The site on this target, a putative pterin-4-alpha-carbinolamine dehydratase from Ulvibacterium, posed a problem of mixed chemistry. Its helices and loops set glutamates, basic residues and histidines beside hydrophobic side chains. An antibody settling there would have to cover nonpolar surface without stranding a charge away from water.

The target sequence: MEKLSERTITERLEKFERWQYKDGAIEANFTFKDFREAFSMMTHIAFECEAHNHHPDWTNVYNSLKIRLNTHDAGGVTEKDFQLAHSIEEIIL

The starting antibody Fv, heavy and light chains: VH: QVHLEESGGGLVKPGGSLRLSCVASGFTFSNYRMSWIRQAPGKGLEWLSYIRADEDLTSNADSMKGRFTISRDNARSSLYLQVHSLRVEDTAVYYCARIFVDREGNARWFDHWGQGTLVTVSS VL: QSALTQPPSASGTPGQRVTISCSGSSSNSIRLNVHWYQQLPGTAPKLLIYSDDNRPSGVPDRFSGSRSGTSASLAISGLRSEDEADYYCAAKDSFLKEDVFGTGTKVTVL

Predicted complex (target, then binder):
């Protein structure tokens, strides 16, 4: 999987509703009604990550979830990251 | 005011094809996700598919597998559903709907609906 | 395909309160936002309630929604003859990445 240029990343992000390019990764922040809803979403996302064989660096604090995606083998953001970001948005939004 | 108008329904034989259209007005079409939903006579609502504003990203119900293709033309404020290999059980009213996305609440819903267009599949 | 479960019918006399339940299966249990749609006879559905308990502009305050645990409810207070319609709940099924409607409830005004 080939590393995308910052220009390509920025152009692709125009199609996504919640993601920004930050520090070598694409990142989204979600706020839920409560912890139960946040954790339920993480569980659904976890199954999707396994299906993609691609996993986020993410942080959950109570009802808040920050998700970061990059591809370590490529040294940056790839199409794999955008494919997973799309699936995550389908689960949450 | 937001208005959605479907067309392209009609009587078709099993195995046939139709292209359904929905013309939107009263809002900036290119800013909204759009959806198709159908309702068989005397039955409930069945979600079929939606398409995001950028024309490339779609989500489909399993029931659409390989027979239905959603598309849009933002320059013409139009949504389309190409239906192939039609079966008698595809007989339904097909609705065009606009999707509102609440990014703060992480939710979406169908905030405006068209009047529907009837597809009848009969030999 | 999974569907949200609703009673097939409900009825009341003018002025009464009618409630309609909506519950999910284990794969799409109602822990997410629930929306309600009204379909008058011979017409398209119309958004009635969004995100559990919010009314869009133009919907009378006698319509209210709630969600508790794994179920949701629509209440119609002060029932009127024009409320005779089919009512559908809706939610997202995150495993299927699909929107899912309830089975529908026909409300009859006696």
């Amino acid at each position: 999987m080939e590393k995308l240029s910052e220009r390509t990343i920025t152009e692709r992000l125009e199609k996504f509703e919640r993601w920004q390019y930050k520090d070598g990764a694409i990142e989204a922040n979600f706020t839920f009604k409560d912890f139960r809803e946040a954790f339920s979403m993480m569980t659904h996302i976890a199954f999707e990550c396994e299906a993609h064989n691609h996993h986020p660096d993410w942080t959950n604090v109570y009802n808040s979830l920050k998700i970061r995606l990059n591809t370590h083998d490529a040294g940056g953001v790839t199409e794999k990251d955008f494919q997973l970001a799309h699936s995550i948005e389908e689960i949450i939004l | 005011q937001v208005h959605l108008e479907e067309s392209g329904g009609g009587l078709v034989k099993p195995g046939g094809s139709l292209r359904l259209s929905c013309v939107a007005s009263g809002f900036t079409f290119s800013n909204y996700r759009m959806s198709w939903i159908r309702q068989a006579p005397g039955k409930g609502l069945e979600w079929l598919s939606y398409i995001r504003a950028d024309e490339d990203l779609t989500s489909n119900a399993d029931s659409m597998k390989g027979r239905f293709t959603i598309s849009r033309d933002n320059a013409r404020s139009s949504l389309y559903l190409q239906v192939h290999s039609l079966r008698v059980e595809d007989t339904a009213v097909y609705y065009c709907a606009r999707i509102f996305v609440d990014r703060e609440g992480n939710a979406r819903w169908f905030d405006h609906w068209g009047q529907g267009t009837l597809v009848t599949v009969s030999s | 395909q999974s569907a949200l479960t609703q009673p097939p019918s409900a009825s009341g006399t003018p002025g009464q309160r009618v409630t309609i339940s909506c519950s999910g299966s284990s794969s799409n249990s109602i822990r997410l936002n629930v929306h309600w749609y009204q379909q008058l006879p011979g017409t398209a559905p119309k958004l009635l309630i969004y995100s559990d308990d919010n009314r869009p502009s133009g919907v009378p305050d006698r319509f209210s929604g709630s969600r508790s645990g794994t179920s949701a409810s629509l209440a119609i207070s002060g029932l009127r003859s024009e409320d005779e319609a089919d009512y559908y709940c809706a939610a997202k099924d995150s495993f299927l990445k699909e929107d899912v409607f309830g089975t529908g409830t026909k409300v009859t005004v006696l």

Residues are numbered sequentially along each chain. Every structure and binding outcome described here was predicted by computation, and none was measured. Each mutant was compared with the baseline, the best design up to that point. The first baseline, the starting Fv, had no reliably predicted binding mode.

## Heavy-chain L57Y + E104N

Predicted affinity rose with heavy-chain L57Y + E104N, and this mutant became the baseline. A defined complex emerged, with Y57 in CDR-H2 lying against the target's helical H86 and E90. N104 in CDR-H3 made no lasting contact. The broader ring may have helped, as might removing a negative charge near a glutamate-rich site, but the substitutions were not tested separately.

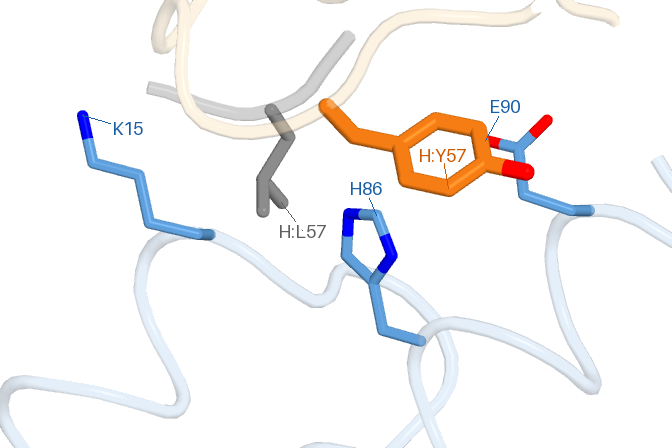
Heavy-chain L57Y near target K15, H86 and E90, with the old side chain gray, the new one orange and target residues blue. These views use one predicted model apiece and draw its polar contacts as dashes; the text follows the consensus of the predictions, so the two can differ.

## Heavy-chain N106R + light-chain F95S

Heavy-chain N106R + light-chain F95S ranked far worse. In the baseline, N106 in CDR-H3 hydrogen-bonded to target R18 and the T31 backbone and touched I92, while F95 in CDR-L3 rested on target H44 and F47. The mutant could not be placed reliably. Arginine may have been too long, and positively charged beside R18, while serine could hardly replace an aromatic face.

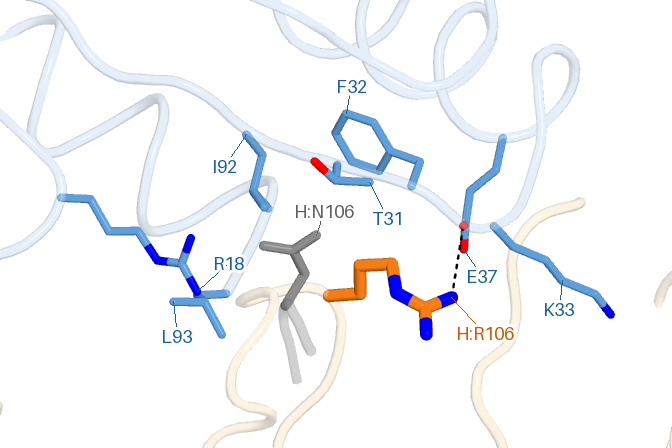
Heavy-chain N106R with target R18, T31, I92 and their neighbors.

## Heavy-chain Y50P + light-chain F95S

Heavy-chain Y50P + light-chain F95S was computed to be strongly unfavorable, leaving the binding mode unresolved. Proline removed the hydroxyl through which Y50 in CDR-H2 hydrogen-bonded to target E90, and may have distorted the backbone. F95S again took away the ring that met target H44 and F47. Its recurrence made it suspect, although its partner could have been responsible each time.

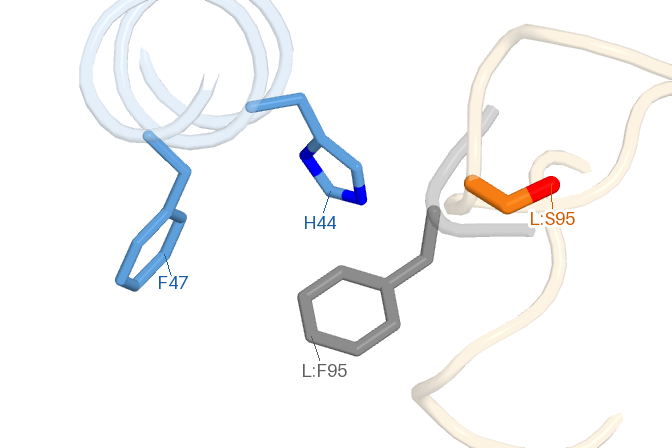
Light-chain F95S beside target H44 and F47, overlaid on the baseline pose.

## Light-chain N28W + S29K

Light-chain N28W + S29K left predicted affinity essentially unchanged, and the baseline stayed. Neither CDR-L1 position engaged the target consistently, before or after. The added bulk and charge apparently found nothing to bind or obstruct.

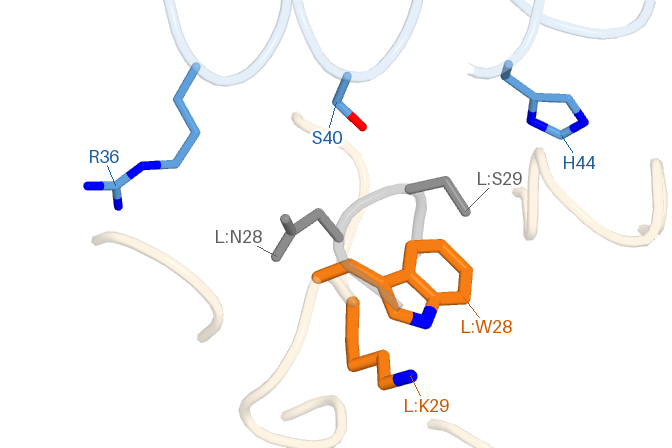
Light-chain N28W + S29K with target R36, S40 and H44.

## Heavy-chain Y57Q + light-chain S94H

Heavy-chain Y57Q + light-chain S94H ranked level with the baseline and was not adopted. Q57 stayed against target H86 and added a hydrogen bond to it, but lost tyrosine's contact with E90. In CDR-L3, H94 kept serine's hydrogen bond to the target I91 backbone, while trading contact with H44 for M41 and I92. Light-chain K97 also reached I91. Gains and losses may have cancelled, and an aromatic ring at heavy-chain 57 was evidently dispensable in this combination.

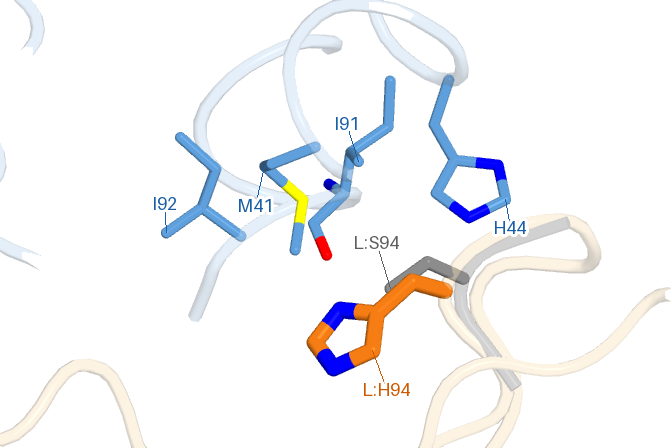
Light-chain S94H among target M41, H44, I91 and I92.

## Heavy-chain N106Q + light-chain S29T + F95H

Predicted affinity fell with heavy-chain N106Q + light-chain S29T + F95H, and the pose became uncertain. Glutamine retained the amide that had bonded to target R18 and T31, but an extra methylene may have carried it out of register. Histidine offered target H44 and F47 a smaller, more polar ring than phenylalanine. Either seemed a likelier cause than the substitution at S29, which had no stable contact to lose.

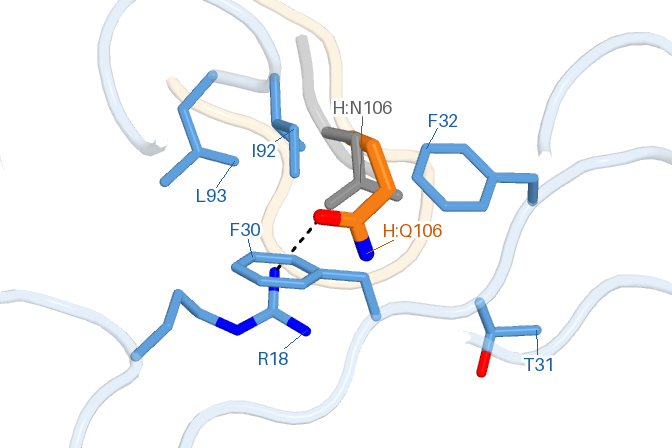
Heavy-chain N106Q with target R18, T31, I92 and surrounding residues.

## Heavy-chain Y57F + V101P + light-chain N28L

Heavy-chain Y57F + V101P + light-chain N28L ranked much worse, with no dependable complex. Phenylalanine kept the ring that had lain on target H86 and E90, though without its hydroxyl. V101 had touched target L93, and proline there may have reshaped CDR-H3. N28 had been out of contact, so the heavy-chain substitutions were the more plausible causes.

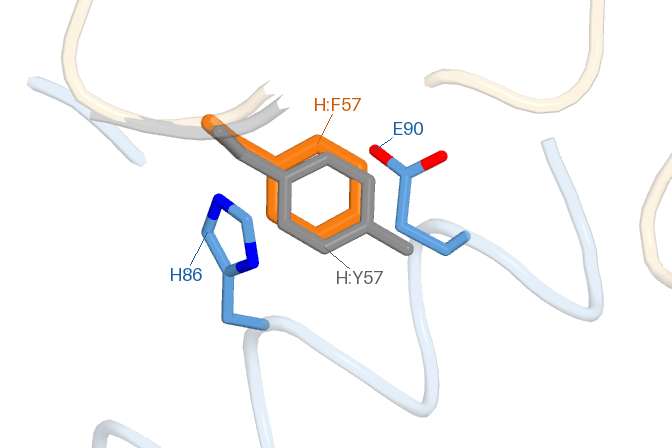
Heavy-chain Y57F beside target H86 and E90, overlaid on the baseline pose.

## Heavy-chain Y57A + R103L

Predicted affinity dropped sharply with heavy-chain Y57A + R103L, and no convincing pose remained. Alanine left little to cover target H86 and E90. R103 in CDR-H3 had lain along target E17 and R18, forming a salt bridge to E17 and a backbone hydrogen bond to R18. Leucine could not form that salt bridge, but the loss could not be assigned to charge, since both positions gave up contact surface.

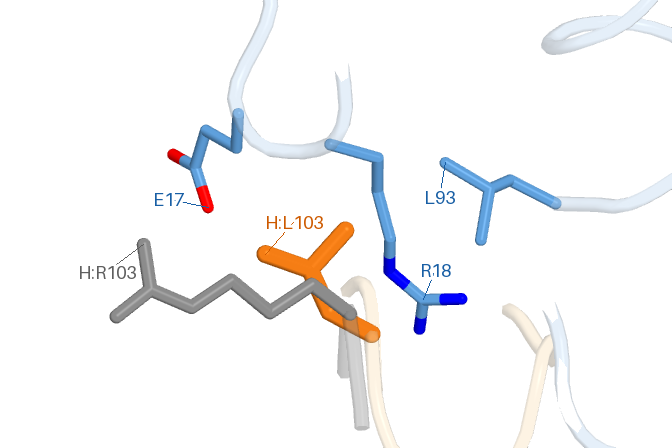
Heavy-chain R103L with target E17, R18 and L93.

## Heavy-chain Y57R + light-chain L32A

Heavy-chain Y57R + light-chain L32A was computed to be unfavorable, and its position on the target was ill defined. Arginine might have paired with target E90, but it was a flexible, charged replacement for a ring against H86. Alanine in CDR-L1 trimmed the leucine that had touched target E37 and M41. Either could have loosened the fit.

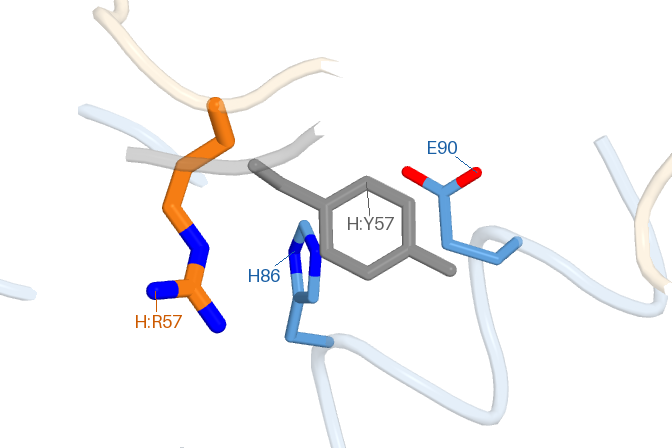
Heavy-chain Y57R next to target H86 and E90.

## Heavy-chain S30D + V101I + R103Y

Heavy-chain S30D + V101I + R103Y ranked far better and became the baseline. Y103 gave up the salt bridge to target E17, yet kept the packing on E17 and R18 and the backbone hydrogen bond, and also reached L93. I101 preserved valine's contact with L93. D30 in CDR-H1 just grazed target K15, where serine had made no regular contact.

The interface shifted elsewhere too. Heavy-chain R33 gained a salt bridge to target E89, and heavy-chain Y57 left E90 and hydrogen-bonded to R12 and E79. Light-chain R67 lost its salt bridge to E37, and light-chain K92 its packing on L93. No substitution could take sole credit, but position 103 clearly did not require a positive charge.

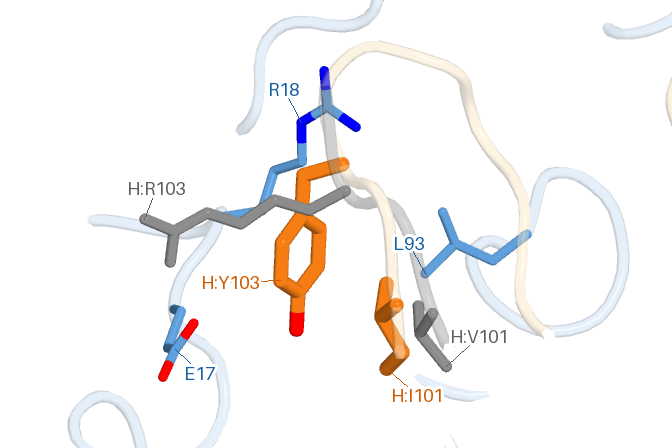
Heavy-chain V101I + R103Y with target E17, R18 and L93.

## Heavy-chain R33N + N106H

With heavy-chain R33N + N106H, predicted affinity fell steeply and the defined pose disappeared. Asparagine could neither keep the salt bridges from R33 in CDR-H1 to target E89 and E90 nor offer much packing in exchange. Histidine put a ring where N106 had met the target T31 backbone and I92. Like arginine and glutamine, it was larger than asparagine, which suggested a tight space, though position 106 was never changed alone.

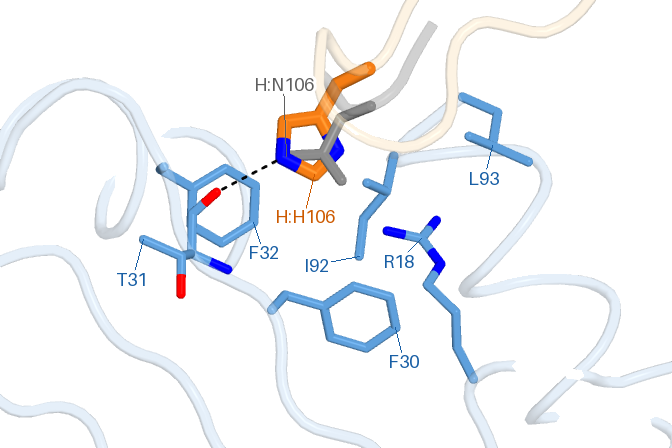
Heavy-chain N106H with target R18, T31, I92 and nearby residues.

## Heavy-chain R33W + light-chain N28L

Heavy-chain R33W + light-chain N28L was computed to be favorable and was carried forward as the baseline. W33 gave up the salt bridges to target E89 and E90 and settled against L93. L28 made no persistent contact, whereas asparagine had brushed target H44.

Around them, heavy-chain Y50 moved from target E90 to H86. Heavy-chain R108 exchanged its salt bridge to E90 for a hydrogen bond to the L93 backbone, and light-chain K97 took up a salt bridge to E90. Tryptophan was the likelier contributor, perhaps because it enclosed the leucine while another cation compensated the glutamate.

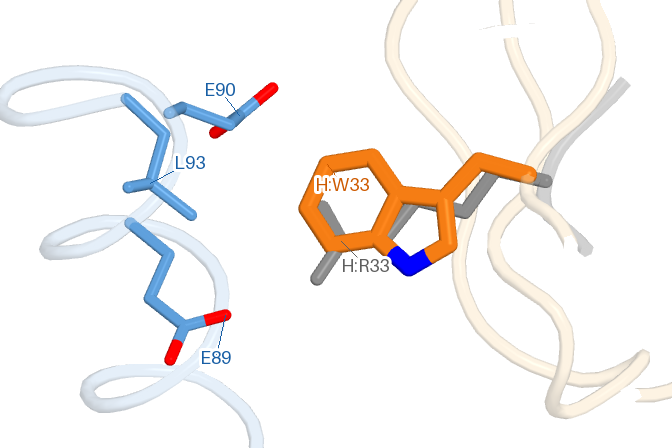
Heavy-chain R33W with target E89, E90 and L93.

## Heavy-chain D56G + light-chain S29G

Heavy-chain D56G + light-chain S29G ranked worse. Neither original residue had held the target, and only G29 came to touch it, faintly, at H44. The losses lay in neighboring CDR-H2 residues: R52 lost its hydrogen bond to the target K15 backbone, Y57 its contact with F16, and S59 its packing on E90. Glycine at 56 may have made that loop too flexible to keep them aligned.

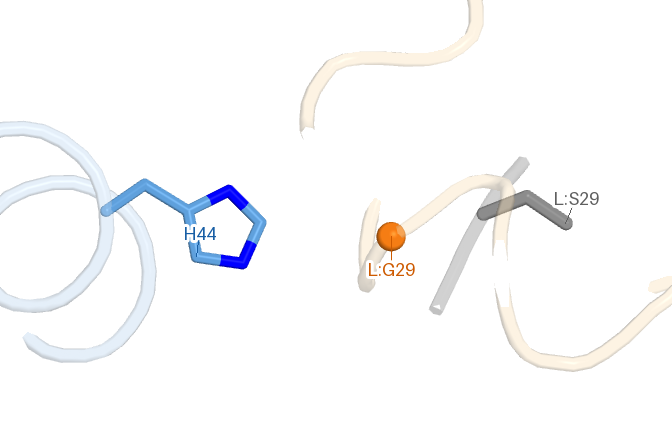
Light-chain S29G near target H44.

## Heavy-chain R108L + light-chain S29G + E98R

Heavy-chain R108L + light-chain S29G + E98R was computed to be highly unfavorable, with no trustworthy pose. R108 in CDR-H3 had both covered target L93 and hydrogen-bonded to its backbone, and a leucine side chain could not donate that bond. Neither light-chain residue had been in stable contact, although the charge reversal in CDR-L3 could have acted indirectly.

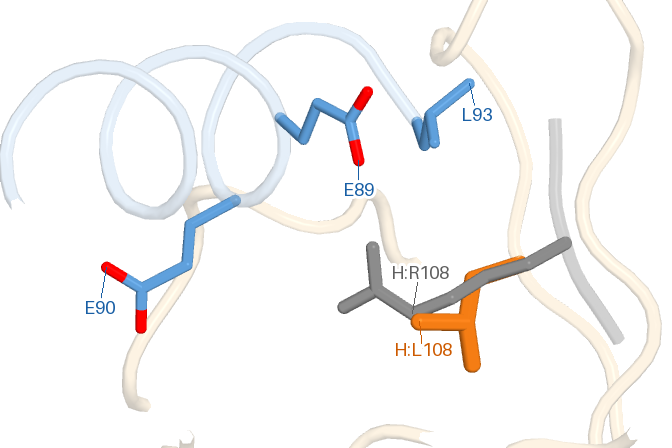
Heavy-chain R108L with target E89, E90 and L93, overlaid on the baseline pose.

## Heavy-chain R108L + light-chain S29G

Heavy-chain R108L + light-chain S29G also ranked far worse and gave no reliable complex, so E98R was not needed for the decline. S29G had earlier been compatible with a defined pose and a smaller loss. That pointed to R108L, and suggested that target L93 needed a polar partner for its backbone as well as nonpolar cover.

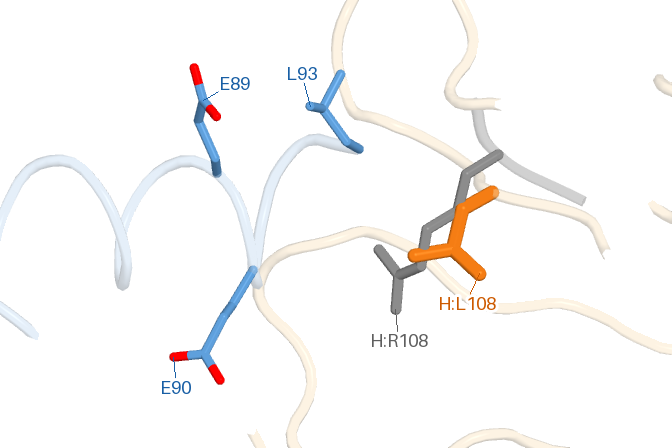
Heavy-chain R108L beside target E89, E90 and L93, superimposed on the baseline pose.

## What the target wants from a binder

The best design carried heavy-chain S30D + R33W + L57Y + V101I + R103Y + E104N and light-chain N28L. It ranked far better than the start, although its predicted interface was only moderately confident.

Its sequence: VH: QVHLEESGGGLVKPGGSLRLSCVASGFTFDNYWMSWIRQAPGKGLEWLSYIRADEDYTSNADSMKGRFTISRDNARSSLYLQVHSLRVEDTAVYYCARIFIDYNGNARWFDHWGQGTLVTVSS VL: QSALTQPPSASGTPGQRVTISCSGSSSLSIRLNVHWYQQLPGTAPKLLIYSDDNRPSGVPDRFSGSRSGTSASLAISGLRSEDEADYYCAAKDSFLKEDVFGTGTKVTVL

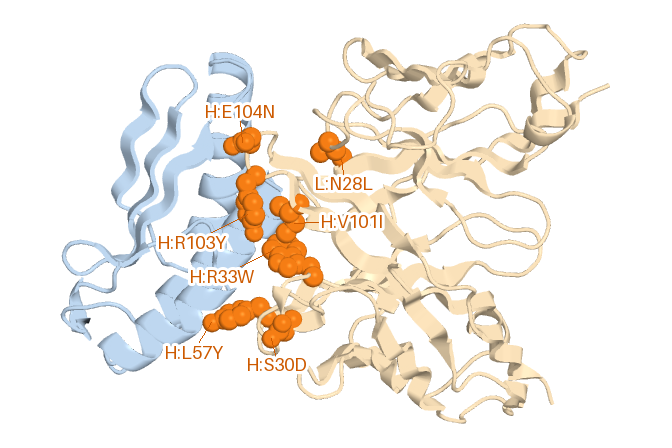
The final complex, with the target pale blue, the binder pale orange and side chains that differ from the start as orange spheres.

The predictions favored enclosing the target's last residue, L93, with large nonpolar or aromatic side chains at heavy-chain W33, I101 and Y103. Nearby backbone was met by hydrogen-bonding groups: heavy-chain R108 at L93, light-chain K92 at I91 through L93, light-chain S94 at I91, and the compact amide of heavy-chain N106 at T31.

CDR-H2 carried the other main patch. Heavy-chain Y57 combined a ring against target F16, F82 and H86 with hydrogen bonds to R12 and E79, while heavy-chain Y50 also covered H86. Complementary charges completed the interface, pairing heavy-chain D30 with target K15, heavy-chain R52 with E89, and light-chain K97 with E48 and E90.

The predictions disfavored mutants with proline at heavy-chain 50 or 101, glycine at 56, larger residues at 106 or leucine at 108. Mutants replacing light-chain F95 or L32 also fared poorly, although neither was among the final contacts. All these cautions came from combined substitutions. Salt bridges from heavy-chain 33 and 103 could be given up when aromatic packing replaced them, whereas mutants offering smaller side chains there ranked far worse.